# Tuning a Minibinder Against a UPF0033 Domain

The target is a UPF0033 domain-containing protein from the archaeal family Sulfolobaceae, and the sequence used here may be just one domain of it.

Target sequence: MKIVVDLIGLCCSVPQMIVYSKLKKMKDTDLLEIIVEKNSSQDRDVINVIQHFNVYVETEFLDDKVIYRVRKMT

Its binding site is largely helical, combining hydrophobic side chains with serines and lysines. The binder is a helical miniprotein of 93 residues that meets this site mainly through helices 1 and 4.

Starting binder: PSEKELRLLIIENFLRENERYFSEEDIEEVKEAFEKVKEDPDSAENIRELRRLVKRARRGDDPERVRRAFEAFLEFLREIEEELEEEEEEEEN

Predicted structure:
């Protein structure tokens, strides 16, 4: 199942809390698509959360945003 | 860092970023509850008490951005509480 998380416009620890919750609930067949502002503290904060989970990440760079496509390993 | 260490870091960050939006009395209680969470991160009761105190501390005159942040934090804590309750039910003594 594809789950889209658009974090643009959110600040501070809110993106981290949302991403954490989505990763915890993620099923083996889910695709989690996380959208962040390019070149922002939001980008760094989200990556830090993702790195604590055992997941596979594909990255797409767009003009004004970055999309992380996250899948469970295995 | 473990997943539980990540939870604690996120809680600490939220409290540091939003301390100004608590009364002095409320933030003291919340910090005390967070110390209990740090002492036993597997305790659903400690998470529930932290969530209760943060929920009670919300103010109607906070900026919309701040109110949304509190809502996200309360949901984050609720999900942790539910996970810990499920773990406690699976552990029969």

All structures and binding outcomes described here are computational predictions, and none comes from an experiment. Mutations are always in the binder, and each mutant is built on the running best, initially the starting design.

## Mutant 1

As far as predicted binding goes, R to L at position 7 with E to Q at position 79 is neutral. In helix 1, L7 still lies against target Y20, losing a hydrogen bond to it but removing a positive charge near target K24. In helix 4, Q79 keeps the hydrogen bond to target S21 and gives up the salt bridge to target K25. These effects may cancel.

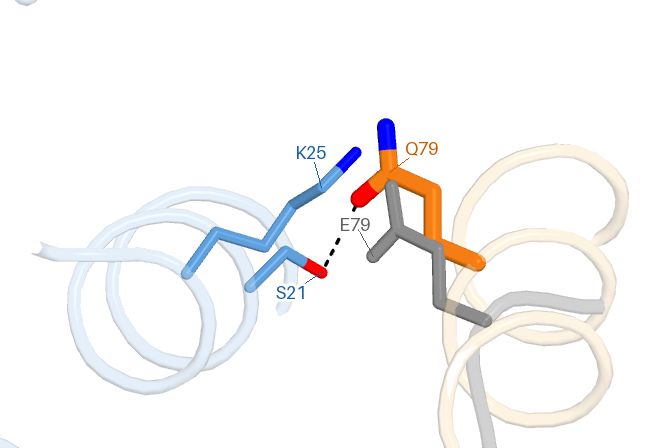
E to Q at position 79 beside target S21 and K25, with the old side chain gray, the new one orange and target residues blue. Each close-up shows one of several predicted models, with close polar atoms joined by dashes; the text goes by what most predictions agree on, which may be fewer bonds.

## Mutant 2

F to Y at position 14 with R to A at position 65 is probably a neutral change in predicted binding. Either ring at position 14 rests on target M17. R65 only grazes target C11, so alanine has little contact to lose.

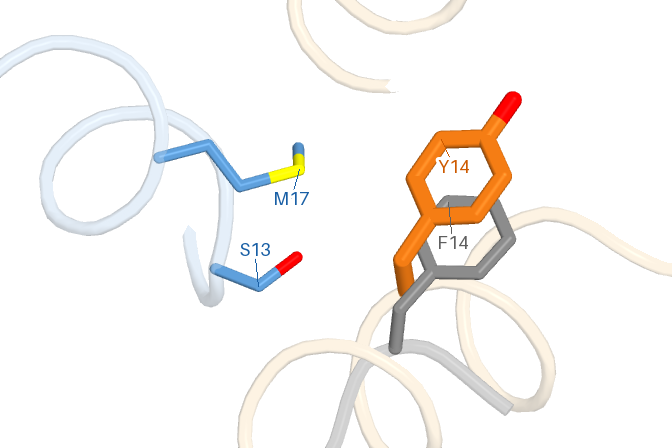
F to Y at position 14, with target S13 and M17.

## Mutant 3

As a result of P to H at position 1 and R to W at position 68, predicted affinity is neither gained nor lost. The binder's terminal loop lets go of target H52, apparently a dispensable contact. Neither side chain at position 68 steadily reaches the target.

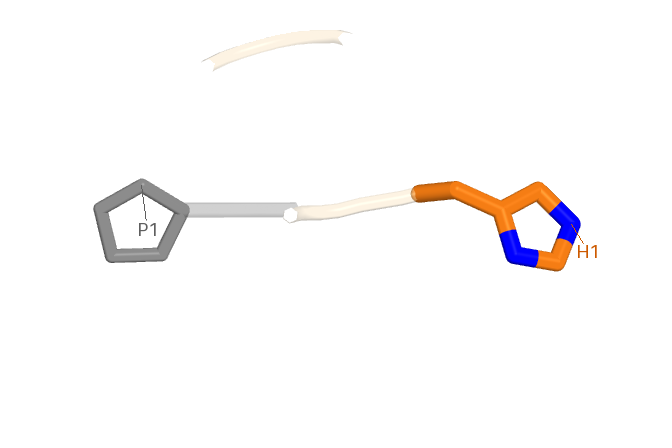
P to H at position 1, with the old binder laid onto the new pose and no target residue near enough to draw.

## Mutant 4

Versus the running best, the mutant with R to Y at position 65 and A to R at position 69 is predicted to be an equally good binder. Y65 loses a faint contact with target C11, while R69 merely brushes target C11 and V14. Both helix 4 positions appear peripheral.

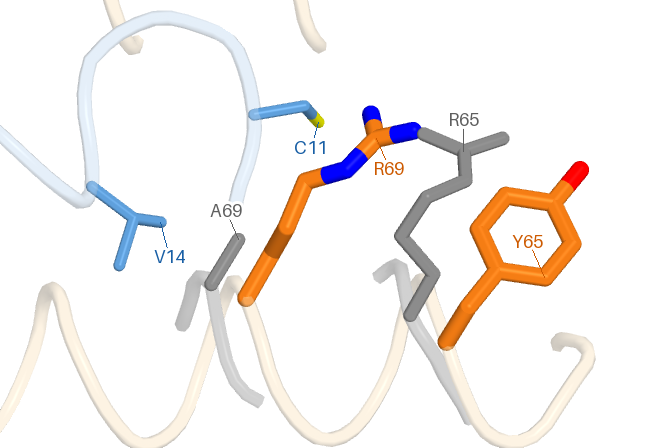
A to R at position 69 and R to Y at position 65, with target C11 and V14.

## Mutant 5

Here P to H at position 1 with E to K at position 83 keeps predicted binding steady. H1 only skims target H52. In helix 4, K83 replaces a salt bridge to target K24 with a meeting of like charges, so that bridge probably contributes little.

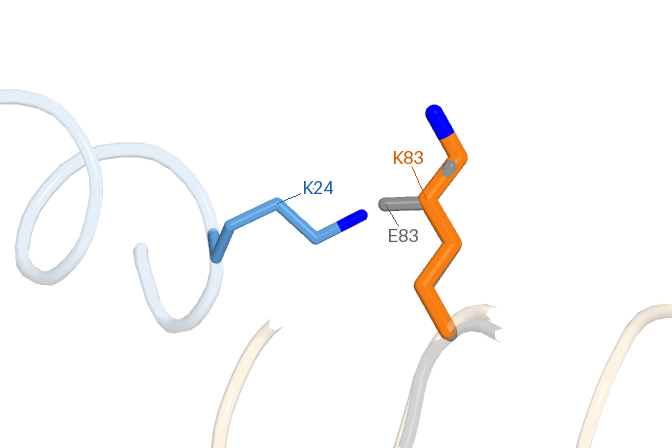
E to K at position 83 near target K24, with the old binder laid onto the new pose.

## Mutant 6

The mutant with F to Y at position 73 and F to I at position 76 is expected to bind less tightly than the running best. Both helix 4 phenylalanines originally press on target M17, and F76 also meets target Y20. The mutant cannot be placed reliably on the target, so its contacts are unknown. An added hydroxyl or a lost ring may disturb this hydrophobic cluster.

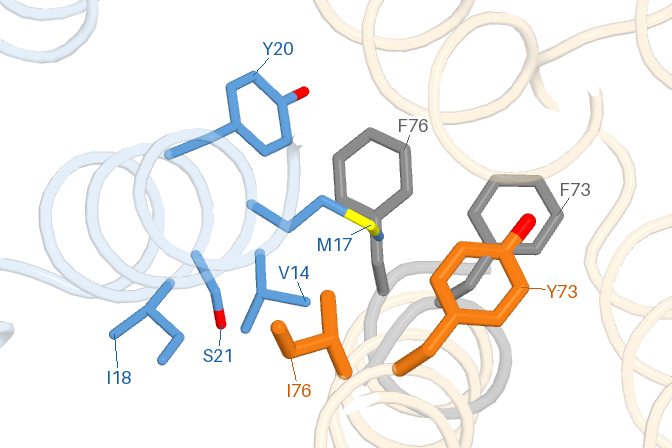
F to I at position 76 and F to Y at position 73, with target V14, M17, I18, Y20 and S21.

## Mutant 7

For predicted binding, E to R at position 5 with A to V at position 72 is highly beneficial. In helix 4, A72 scarcely reaches target V14 and M17, whereas valine nestles against both, plausibly filling a hydrophobic gap. Position 5 makes no lasting target contact before or after, although an effect of its charge cannot be excluded. Both mutations enter the new running best.

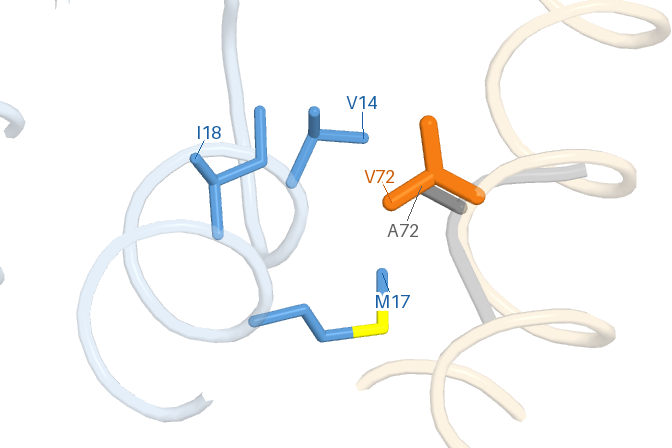
A to V at position 72, with target V14, M17 and I18.

## Mutant 8

E to D at position 3 with F to L at position 76 is computed to be a roughly neutral change. In helix 1, D3 retains the salt bridge to target K24 and trades contact with target F53 for a hydrogen bond to target Y20. L76 still covers target M17 and Y20, suggesting that a ring is not essential there.

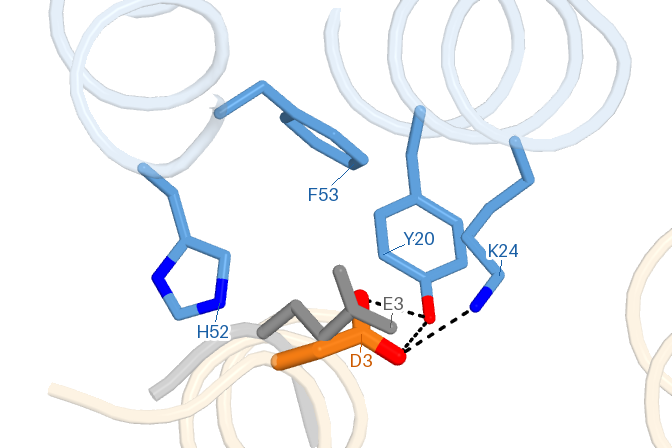
E to D at position 3, with target Y20, K24, H52 and F53.

## Mutant 9

As a result of E to K at position 3 and R to Q at position 7, predicted affinity is gained. K3 gives up the salt bridge to target K24 and lies along target Y20 and F53, aromatic surfaces that may suit its long hydrocarbon stem. Q7 preserves the hydrogen bond to target Y20 without placing a positive charge beside target K24. Either mutation could be responsible, and both are carried forward.

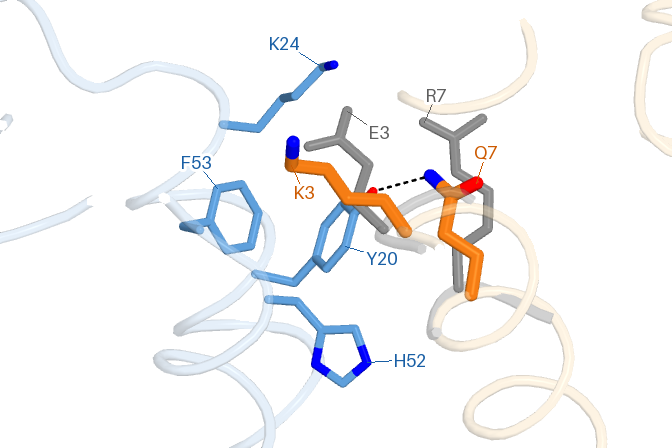
E to K at position 3 and R to Q at position 7, with target Y20, K24, H52 and F53.

## Mutant 10

Versus the running best, the mutant with K to E at position 3 and L to F at position 6 is predicted to be the weaker binder. E3 recovers the salt bridge to target K24 but leaves target F53. F6 touches target Y20, V49 and H52, just as leucine does. A restored salt bridge is thus no guarantee of improvement.

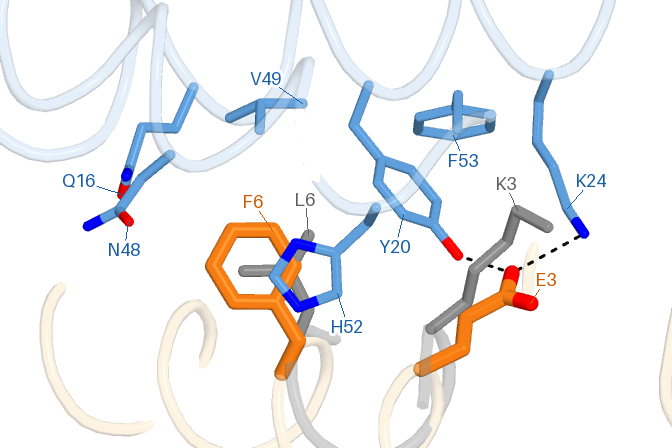
L to F at position 6 and K to E at position 3, with target residues including Y20, K24, V49, H52 and F53.

## Mutant 11

Here R to E at position 65 with A to L at position 69 sharply lowers predicted binding. E65 has no stable target contact, L69 only grazes target V14, and binder V72 no longer sits against that valine. The same V72 contact disappears harmlessly in mutant 8, so the contacts do not explain a loss this large.

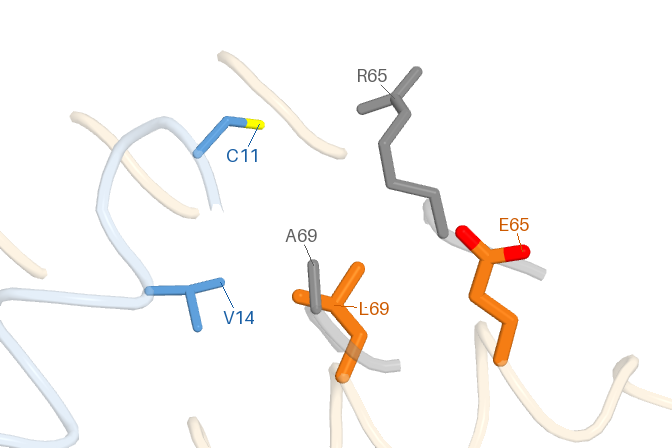
A to L at position 69 and R to E at position 65, with target C11 and V14.

## Mutant 12

The mutant with K to E at position 3 and E to R at position 17 is expected to bind far less tightly than the running best. In helix 1, binder E17 touches target C12 and hydrogen-bonds to both the backbone and side chain of target S13. Arginine keeps only the side-chain bond, though it adds a salt bridge to target D45. E3 again exchanges target F53 for K24 and may share the blame.

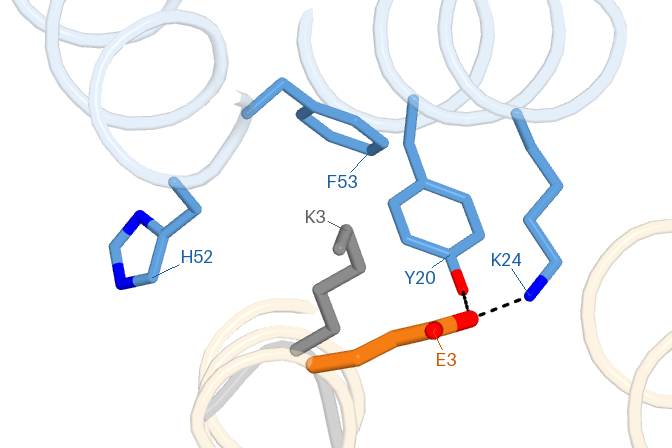
K to E at position 3, with target Y20, K24, H52 and F53.

## Mutant 13

As far as predicted binding goes, L to F at position 6 with E to R at position 17 is highly detrimental. F6 keeps leucine's partners, while R17 again loses target C12 and the backbone bond to target S13. A carboxylate can accept a hydrogen bond from a backbone amide, which arginine's side chain cannot. This may explain both R17 mutants, although neither isolates the mutation.

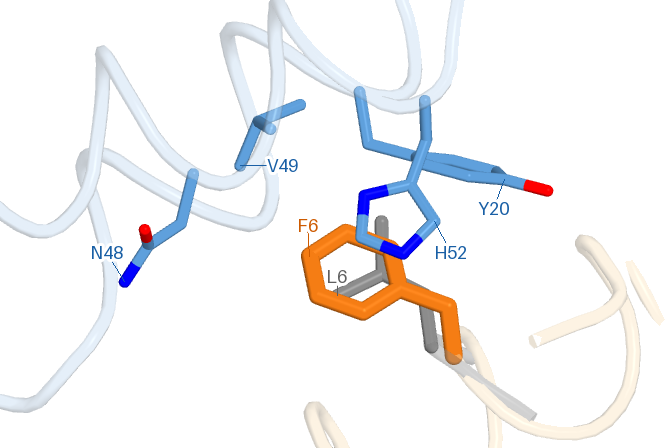
L to F at position 6, with target Y20, N48, V49 and H52.

## Mutant 14

K to E at position 3 with E to R at position 24 probably gives a worse binder, according to the prediction. Binder position 24, in helix 2, has no steady target contact with either side chain. Suspicion therefore falls on E3, which once more pairs with target K24 and leaves target F53.

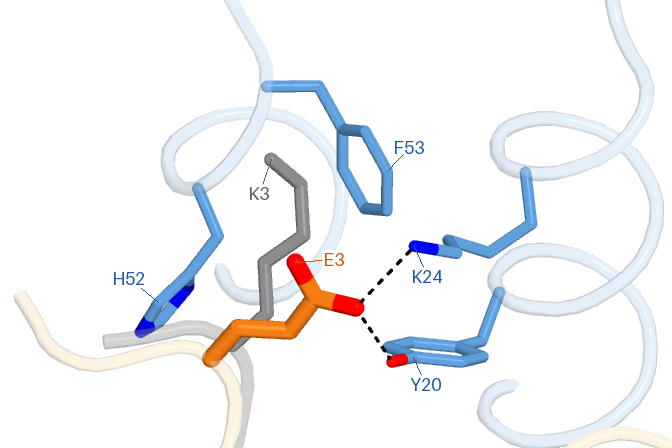
K to E at position 3, with target Y20, K24, H52 and F53.

## Mutant 15

With A to Y at position 69 and E to D at position 83, predicted affinity is neither gained nor lost. Y69 settles against target C11 and V14, a fuller contact than alanine makes, and D83 preserves the salt bridge to target K24. Extra contact at this edge seems to add little.

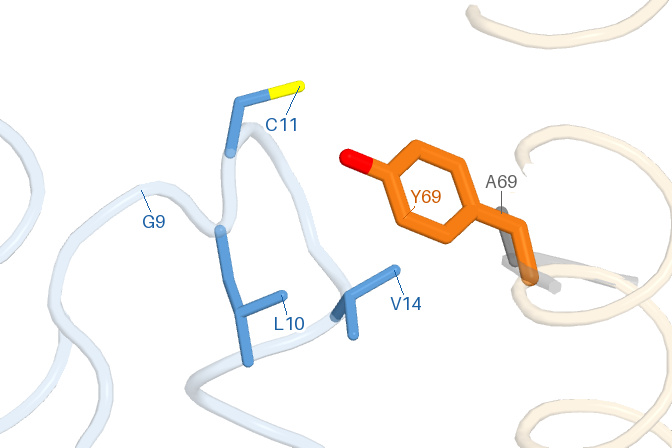
A to Y at position 69, with target G9, L10, C11 and V14.

## Mutant 16

Versus the running best, the mutant with F to E at position 73 and E to F at position 79 is predicted to be much the weaker binder. E73 puts a charge against hydrophobic target M17, which also loses contact with binder F14. F79 leans on target S21, K24 and K25 but cannot make glutamate's hydrogen bond or salt bridge. Either chemical mismatch could be costly.

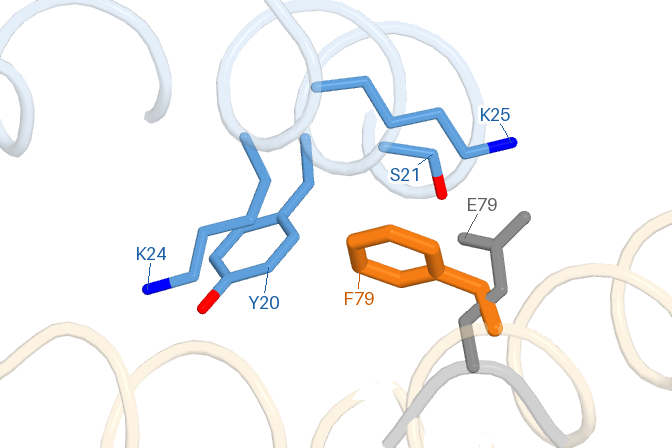
E to F at position 79, with target Y20, S21, K24 and K25.

## Mutant 17

Here P to V at position 1 with K to E at position 3 greatly lowers predicted binding. Valine touches target H52 as proline does, and E3 again swaps target F53 for K24. These contacts leave the size of the drop unexplained.

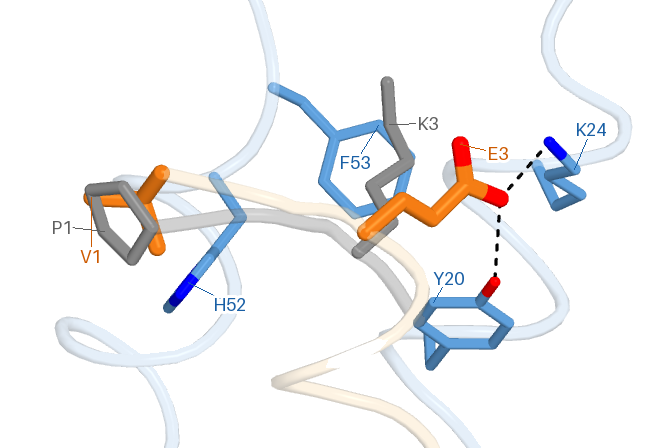
K to E at position 3 and P to V at position 1, with target Y20, K24, H52 and F53.

## What the target wants from a binder

The overall best is mutant 9, which carries K3, R5, Q7 and V72 and is predicted to bind far better than the starting design.

Final binder: PSKKRLQLLIIENFLRENERYFSEEDIEEVKEAFEKVKEDPDSAENIRELRRLVKRARRGDDPERVRRAFEVFLEFLREIEEELEEEEEEEEN

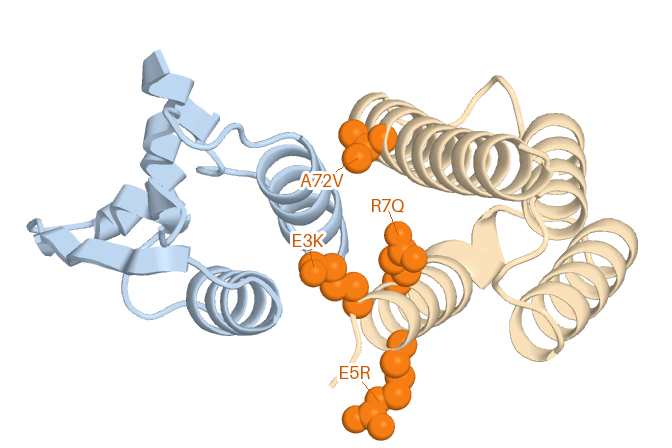
The final complex, with the target pale blue, the binder pale orange and side chains that differ from the start as orange spheres.

The predictions favor a hydrophobic cluster around target M17, formed by binder I10, F14, V72, F73 and F76. Valine at position 72, introduced alongside R5, accompanies the largest gain. Tyrosine at position 14 and leucine at position 76 appear tolerated, whereas both mutants with a more polar residue at position 73 fare worse.

Around target Y20, the favored binder residues are K3, L6 and an uncharged hydrogen-bonding Q7. Binder E17 appears to anchor the interface at target S13. Binder E79 and E83 complement the target's lysines, but each salt bridge seems individually dispensable.

The predictions argue against returning to glutamate at position 3, and against phenylalanine at position 6 or arginine at position 17. They also disfavor the binder pairs E65 with L69, Y73 with I76, and E73 with F79. Because every mutant changes two residues, each single-position preference remains an inference.